# Fitting a minibinder to an archaeal ATP-dependent zinc protease

How does a small protein grip a surface that is part greasy and part charged? This site on an archaeal ATP-dependent zinc protease mixed hydrophobic side chains with lysines, arginines and backbone left exposed by glycines. A binder had to cover it while making up for the water it displaced from polar groups.

The target sequence: MDDSRKKIIGLVELIRVIGKKKSVLKKALVDTGATRTCVDMKLAGRVGLGPVVSSVRIKNKRGHAGYDRRPVVKGIVEIQGLRIPLEMSLEDRSHMAYKVLLGRDALFGKFIVDVSRTHSSNKIKDTN

The starting 68-residue minibinder: NKEEAIKSLKKMYDNVAEFANFDEKNKEKFKKLYEEFKKEYEKAVKYLSKEDREKYEMALIYFKTLLE

Predicted complex (target, then binder):
Amino acid sequence: MDDSRKKIIGLVELIRVIGKKKSVLKKALVDTGATRTCVDMKLAGRVGLGPVVSSVRIKNKRGHAGYDRRPVVKGIVEIQGLRIPLEMSLEDRSHMAYKVLLGRDALFGKFIVDVSRTHSSNKIKDTN
Amino acid sequence: NKEEAIKSLKKMYDNVAEFANFDEKNKEKFKKLYEEFKKEYEKAVKYLSKEDREKYEMALIYFKTLLE
Repeated sequence: MDDSRKKIIGLVELIRVIGKKKSVLKKALVDTGATRTCVDMKLAGRVGLGPVVSSVRIKNKRGHAGYDRRPVVKGIVEIQGLRIPLEMSLEDRSHMAYKVLLGRDALFGKFIVDVSRTHSSNKIKDTN
Repeated sequence: NKEEAIKSLKKMYDNVAEFANFDEKNKEKFKKLYEEFKKEYEKAVKYLSKEDREKYEMALIYFKTLLE
């Protein structure tokens, strides 16, 4: 029953990031390897994601110690008409193709990932 | 005192968060509020739990990034 009601999501999905100030459409990368959804910090500020509720430790790829933590903020993402309240980590994604990474927290119980849906078409326009 | 410092810090967080958008007309006001928030954090930090210190330090990083 529950599996028959889950929606299909691809590897790239057009979503809405909803904050206190406004909402924006963004293409998001779906990452089943990530526990937590992550949003670019400047994007988070533009839409008004908050308050800060905790921190997460990032993994030790870059070396060190003491600045290995990132803010976690409350907010809402809307995916295929579903509004999903989340606690999202923030990082600098200014140099990344995708300002939003959808983790398992966004997908659990709601979506089945179809890896054959690999790329957003160039017909889909997002707001930066 | 402890209670006043914590209350003032919580109030300043809310004030900064209200103006923490990318509205150019309010950028100087946001910067001023951010500096006041930072000052209030420095006054209150010795009274905060480890968890609350991390939360407010993350808020400082977030708001500072929005100033840039």

Every structure and every effect on binding described here was computed by a model, and none was measured.

## 1. Y13S and E68I

With Y13S and E68I, predicted binding was weaker, so the starting design remained the running best. Binder Tyr13, in helix 1, had rested on target Pro51 and hydrogen-bonded to the Val52 backbone, whereas serine held no lasting contact. The binder's terminal residue only grazed target Lys42 either way, making position 13 the likelier cause.

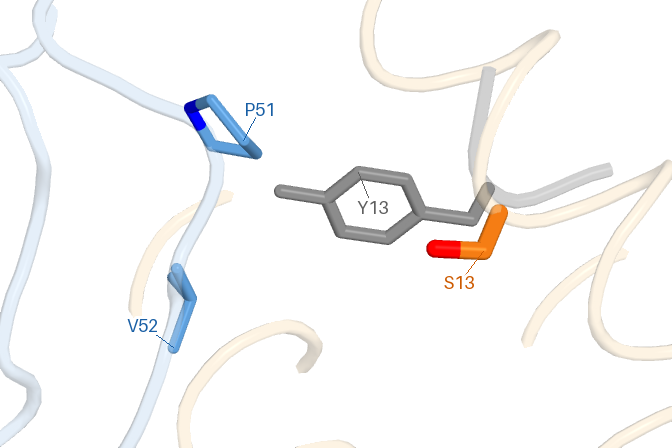
Y13S, with the old side chain in gray, the new one in orange, and target Pro51 and Val52 in blue. Throughout, dashed lines are the polar contacts of just the one model drawn; the discussion ignores those that don't recur across predictions.

## 2. E54F

The swap E54F, in helix 3, raised predicted affinity and was carried forward. Binder Glu54 had formed a salt bridge with target Arg69 and a hydrogen bond with Ser55. Phenylalanine gave up both but still lay against Arg69. An aromatic face can pack well along arginine, and here that may have been worth more than polar bonds competing with water.

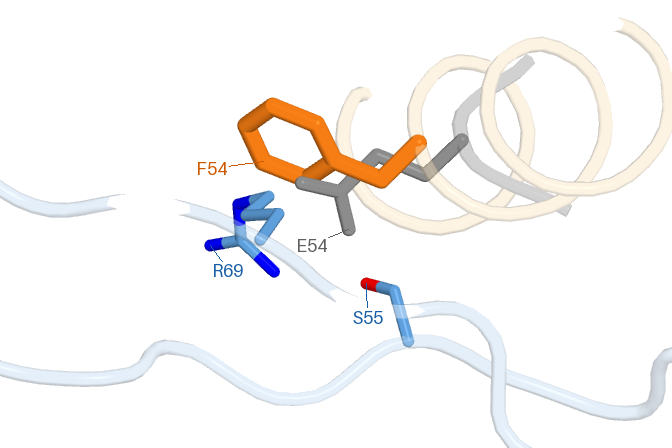
E54F beside target Ser55 and Arg69.

## 3. Y62V

Y62V made the design far less likely to bind, by the model. Binder Tyr62, in helix 3, had nestled among target Met41, Ala44, Gly45, Val52, Val73 and Leu90, hydrogen-bonding to nearby backbone. With valine, the model could not place the binder reliably. The short side chain presumably could not fill this pocket.

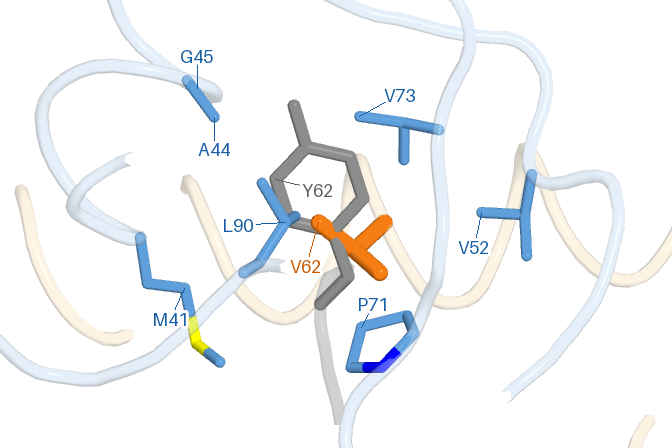
Y62V with target Met41, Ala44, Gly45, Val52, Pro71, Val73 and Leu90.

## 4. Y13H and E24D

Together, Y13H and E24D were predicted to boost binding, and both joined the running best. Binder His13 packed against target Val52, where tyrosine had offered a backbone hydrogen bond. In the binder's loop, Asp24 kept the salt bridge to target Lys21 but lost glutamate's packing there. These modest changes did not reveal which swap helped.

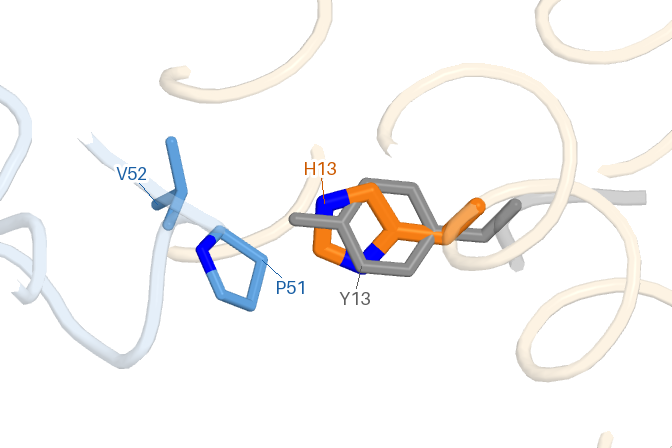
Y13H beside target Pro51 and Val52.

## 5. N21P and A59S

Predicted affinity fell sharply with N21P and A59S. Binder residue 21, in the loop, left target Lys20 for Lys21 and Gly48, while residue 59, in helix 3, stayed against target Val52. The binder even gained backbone hydrogen bonds, so the contacts did not explain the drop. Proline may have strained the loop, or serine may have suited its hydrophobic neighbor poorly.

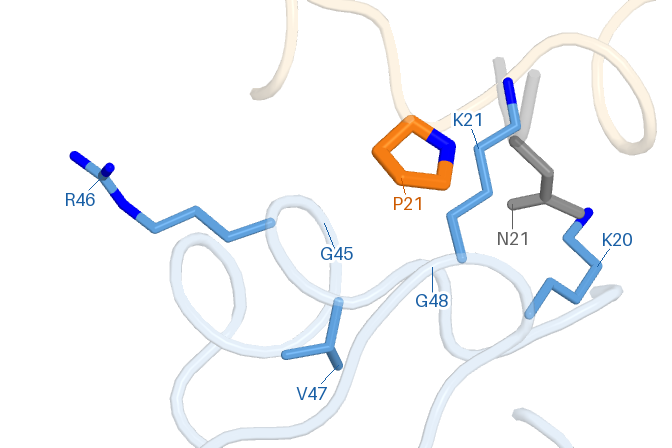
N21P with target Lys20, Lys21, Gly45, Arg46, Val47 and Gly48.

## 6. N21G and E40R

The pair N21G and E40R weakened predicted binding. Binder Asn21 had leaned on target Lys20, but glycine only brushed Lys21. Binder position 40, in helix 2, had no persistent target contact before or after. The lost packing or an indirect effect of reversing a charge could have been responsible.

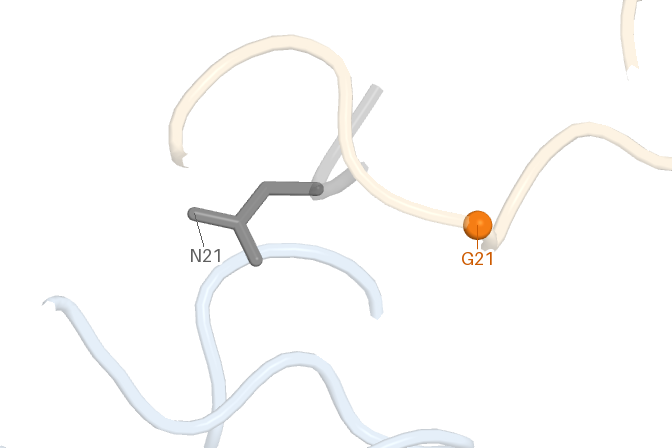
N21G, with the old binder laid onto the new pose and no target residue close enough to be drawn.

## 7. A20L and N26E

A20L and N26E gave stronger predicted binding and a new running best. Binder Ala20 had scarcely reached target Lys21, whereas leucine settled on Gly48. Binder His13 and Ala17 also gained contact with target Pro51, and His13 hydrogen-bonded to the Val52 backbone. Since binder loop residue 26 stayed off the interface, leucine covering exposed backbone was the more plausible contributor.

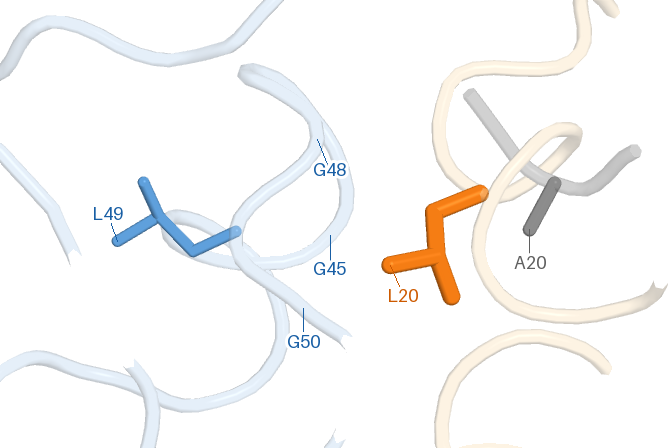
A20L with target Gly45, Gly48, Leu49 and Gly50.

## 8. F54S and Y62F

Combining F54S with Y62F left predicted binding much weaker. Binder Ser54 traded packing on target Arg69 for hydrogen bonds to Ser55 and Arg69. Binder Phe62 still occupied the pocket but, lacking a hydroxyl, lost the bonds to the backbone of target Gly45 and Leu49. Either loss could have mattered, and serine's new bonds evidently did not compensate.

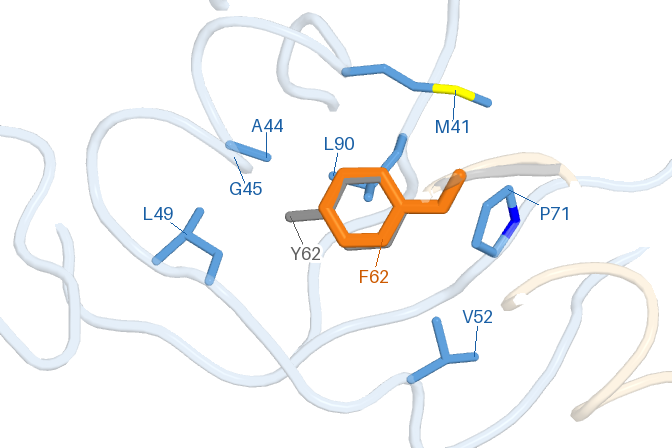
Y62F with target Met41, Ala44, Gly45, Leu49, Val52, Pro71 and Leu90.

## 9. A59L

On its own, A59L was predicted to diminish binding greatly. Binder Ala59 had sat against target Val52, and with leucine no dependable bound arrangement emerged. Alanine's methyl group probably occupied a tight space where extra bulk was hard to accommodate.

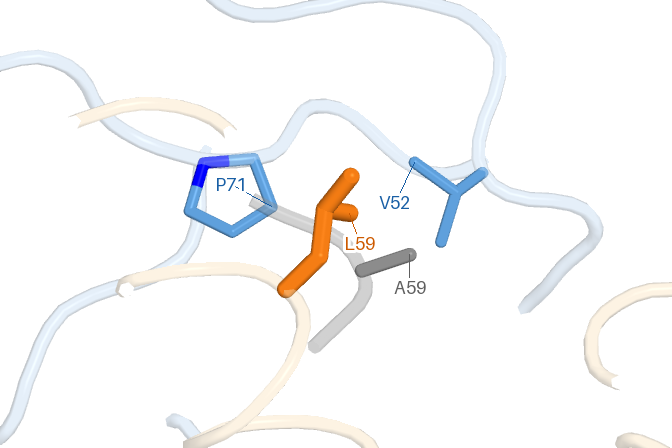
A59L beside target Val52 and Pro71.

## 10. D14Q and N21G

With D14Q and N21G, predicted affinity was higher, and both swaps were kept. Binder residue 14 remained at the fringe of target Pro51. Binder Gly21 replaced asparagine's glancing contacts with backbone hydrogen bonds to target Lys22 and Gly45. Nearby, the binder's Leu20 backbone bonded to target Lys21, and its Asp23 formed a salt bridge with target Lys22.

Glycine's flexibility may have let the loop settle closer. Yet N21G had been part of a losing pair in trial 6, so any benefit apparently depended on context, perhaps the arrival of Leu20 or the different partner swap.

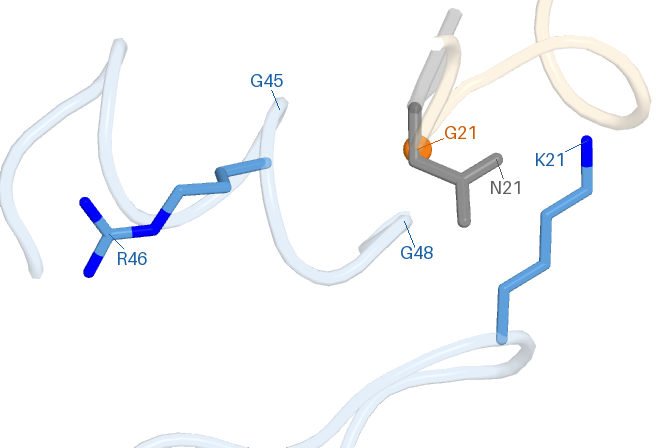
N21G with target Lys21, Gly45, Arg46 and Gly48.

## 11. Y62L

The model judged the Y62L variant less likely to bind. Leucine kept contact with target Met41 and Leu90 but lost tyrosine's packing on Ala44 and Gly45, along with its backbone hydrogen bonds. A medium-sized hydrophobic side chain seemed to do only part of tyrosine's job.

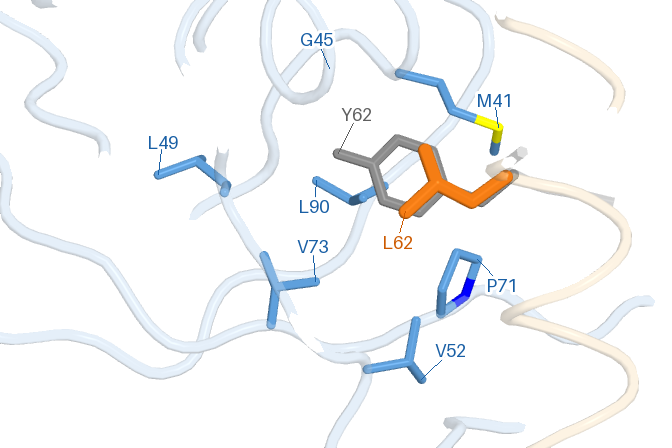
Y62L with target Met41, Gly45, Leu49, Val52, Pro71, Val73 and Leu90.

## 12. M58K and A59W

Far weaker predicted binding followed M58K and A59W. Binder Met58 had lain along target Arg69, Arg70 and Pro71, and Ala59 against Val52, but the variant found no convincing placement. Tryptophan probably crowded the space that had rejected leucine, and lysine brought positive charge toward the arginines, though the two effects could not be separated.

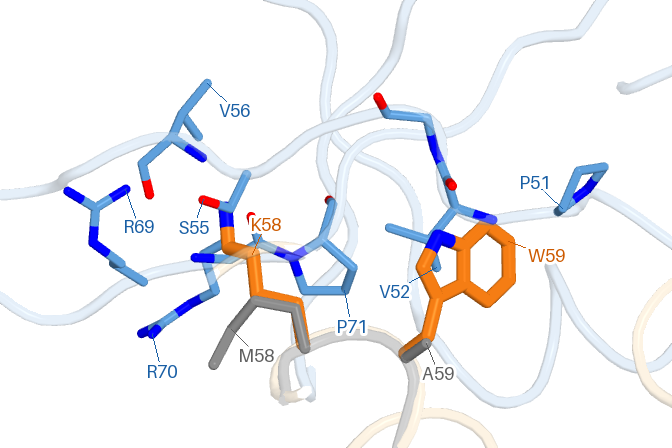
M58K and A59W laid onto the earlier design's pose, with target Pro51, Val52, Val53, Ser55, Val56, Arg69, Arg70 and Pro71.

## 13. F54Y and E68D

F54Y and E68D left predicted affinity essentially unchanged, and the running best stood. Binder Tyr54 lay on target Arg69 as phenylalanine had, while the binder's last residue still only skimmed target Lys42. This suggested that the ring mattered at position 54 and a hydroxyl added little.

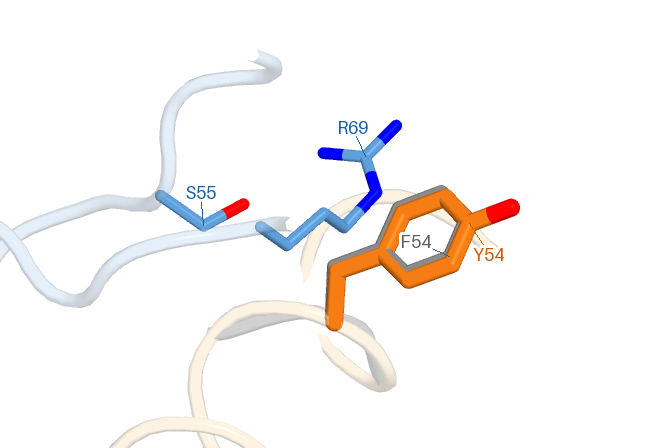
F54Y beside target Ser55 and Arg69.

## 14. L20F and Y62R

Carrying L20F and Y62R, the design was much less likely to bind, by the model. Binder Leu20 had covered target Gly48 and Tyr62 had filled the pocket, but now the binder's whole position was uncertain. Putting arginine's charge among hydrophobic residues was the likelier problem, although the larger loop residue could have contributed.

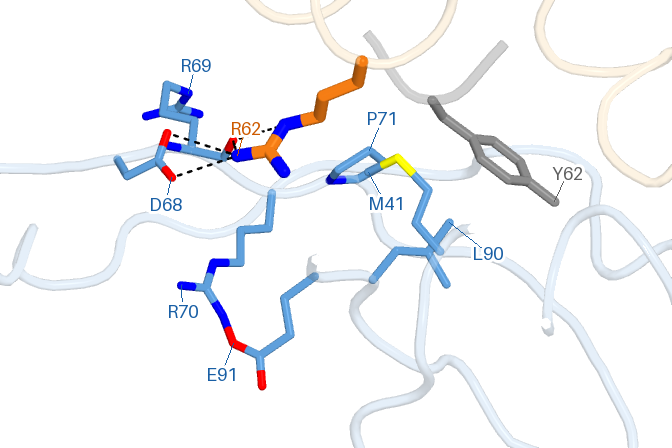
Y62R with target Met41, Asp68, Arg69, Arg70, Pro71, Leu90 and Glu91.

## 15. A59I and Y62F

A59I with Y62F lowered predicted affinity. Binder Ile59 kept contact with target Val52, so some extra bulk could fit there, at least alongside Phe62. However, Phe62 again lacked the bonds to the target backbone, and binder His13 lost its Pro51 contact and Val52 hydrogen bond. The missing hydroxyl, a nudge from isoleucine, or both may have been responsible.

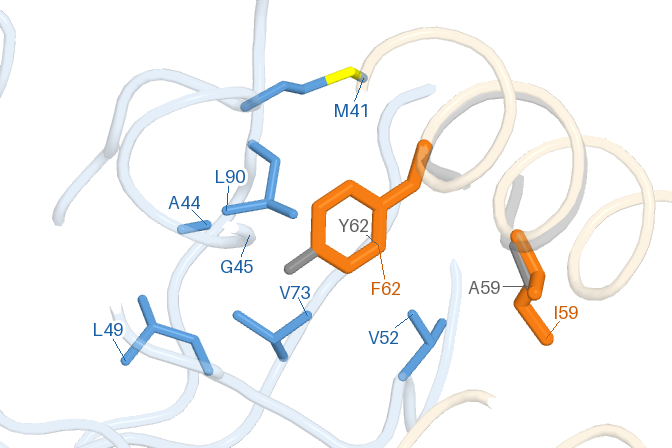
Y62F and A59I with target Met41, Ala44, Gly45, Leu49, Val52, Val73 and Leu90.

## 16. L20S and E51F

Predicted binding weakened markedly with L20S and E51F. Binder Ser20 lost leucine's packing on target Gly48 and its backbone bond to Lys21, and the hold of binder His13 loosened too. In helix 3, binder residue 51 moved from grazing target Arg69 to resting on Ser54, which apparently could not offset the loosened loop.

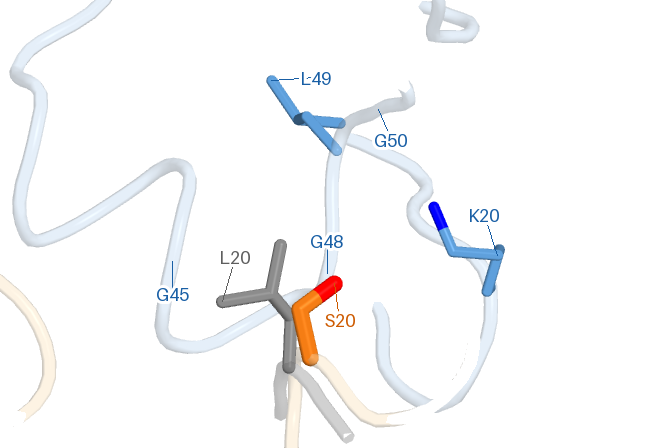
L20S with target Lys20, Gly45, Gly48, Leu49 and Gly50.

## 17. A17R and D23E

The swaps A17R and D23E were predicted to diminish binding substantially. Binder Glu23 preserved the salt bridge to target Lys22. Binder Arg17 kept target Pro51 but lost Gly50, and its helix neighbor His13 came away from Pro51 and Val52. The long arginine may have displaced helix 1, despite a new salt bridge from binder Glu18 to target Lys20.

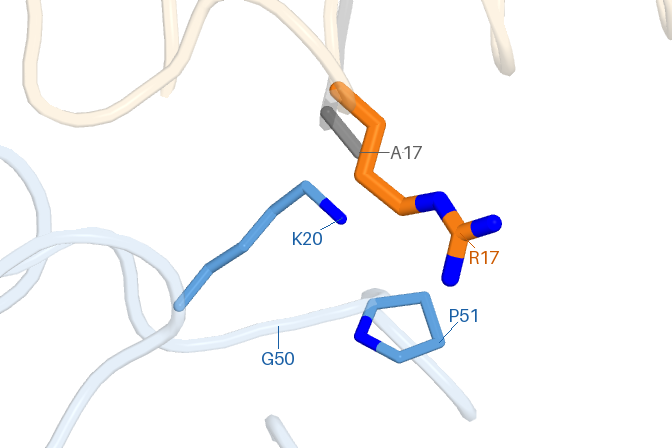
A17R beside target Lys20, Gly50 and Pro51.

## 18. H13K and F54D

H13K and F54D gave much lower predicted affinity. Binder Lys13 hardly reached target Val52, losing histidine's packing and hydrogen bond. Binder Asp54 exchanged ring packing for a salt bridge to target Arg69 and a hydrogen bond to Ser55. That resembled the less favored Glu54 of the starting design, so both swaps plausibly contributed.

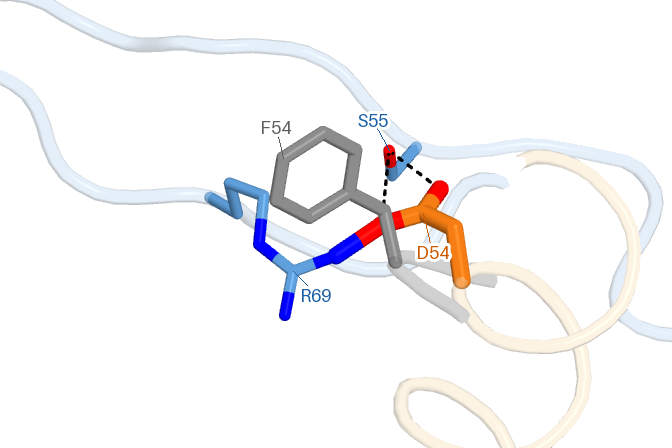
F54D beside target Ser55 and Arg69.

## The final design

The overall best came from trial 10: NKEEAIKSLKKMHQNVAEFLGFDDKEKEKFKKLYEEFKKEYEKAVKYLSKEDRFKYEMALIYFKTLLE

It carried Y13H, D14Q, A20L, N21G, E24D, N26E and E54F. Its predicted binding was far stronger than that of the starting design, and its interface was modelled with confidence.

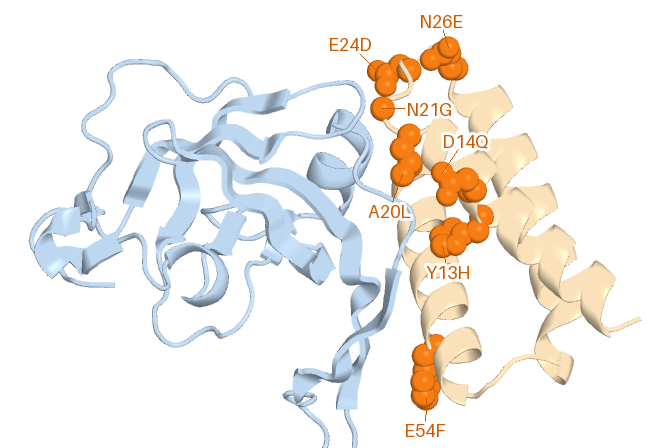
The whole final complex, with the target pale blue, the binder pale orange and side chains that differ from the start as orange spheres.

## What this target wanted

The predictions favored an anchor on binder helix 3. Position 62 did best as tyrosine, with its ring in the pocket lined by target Met41 and Leu90 and its hydroxyl able to reach the Gly45 and Leu49 backbone. They also favored a small alanine at binder position 59, against target Val52, and phenylalanine or tyrosine at 54, against target Arg69. Binder Met58 lay along target Arg69 to Pro71, though it was never changed alone.

On binder helix 1 and its loop, the evidence came from paired swaps and was less certain. The favored combination was His13 on target Pro51 and Val52, a small Ala17 by target Gly50, a hydrophobic Leu20 over target Gly48 and, in that setting, a flexible Gly21, with Asp23 meeting target Lys22.

The predictions argued against short or charged residues at binder position 62, bulk at 59 and probably at 17, and serine at 13 or 20. They also disfavored an acid in place of the ring at 54: even beside a target arginine, aromatic packing gave stronger predicted binding than a salt bridge.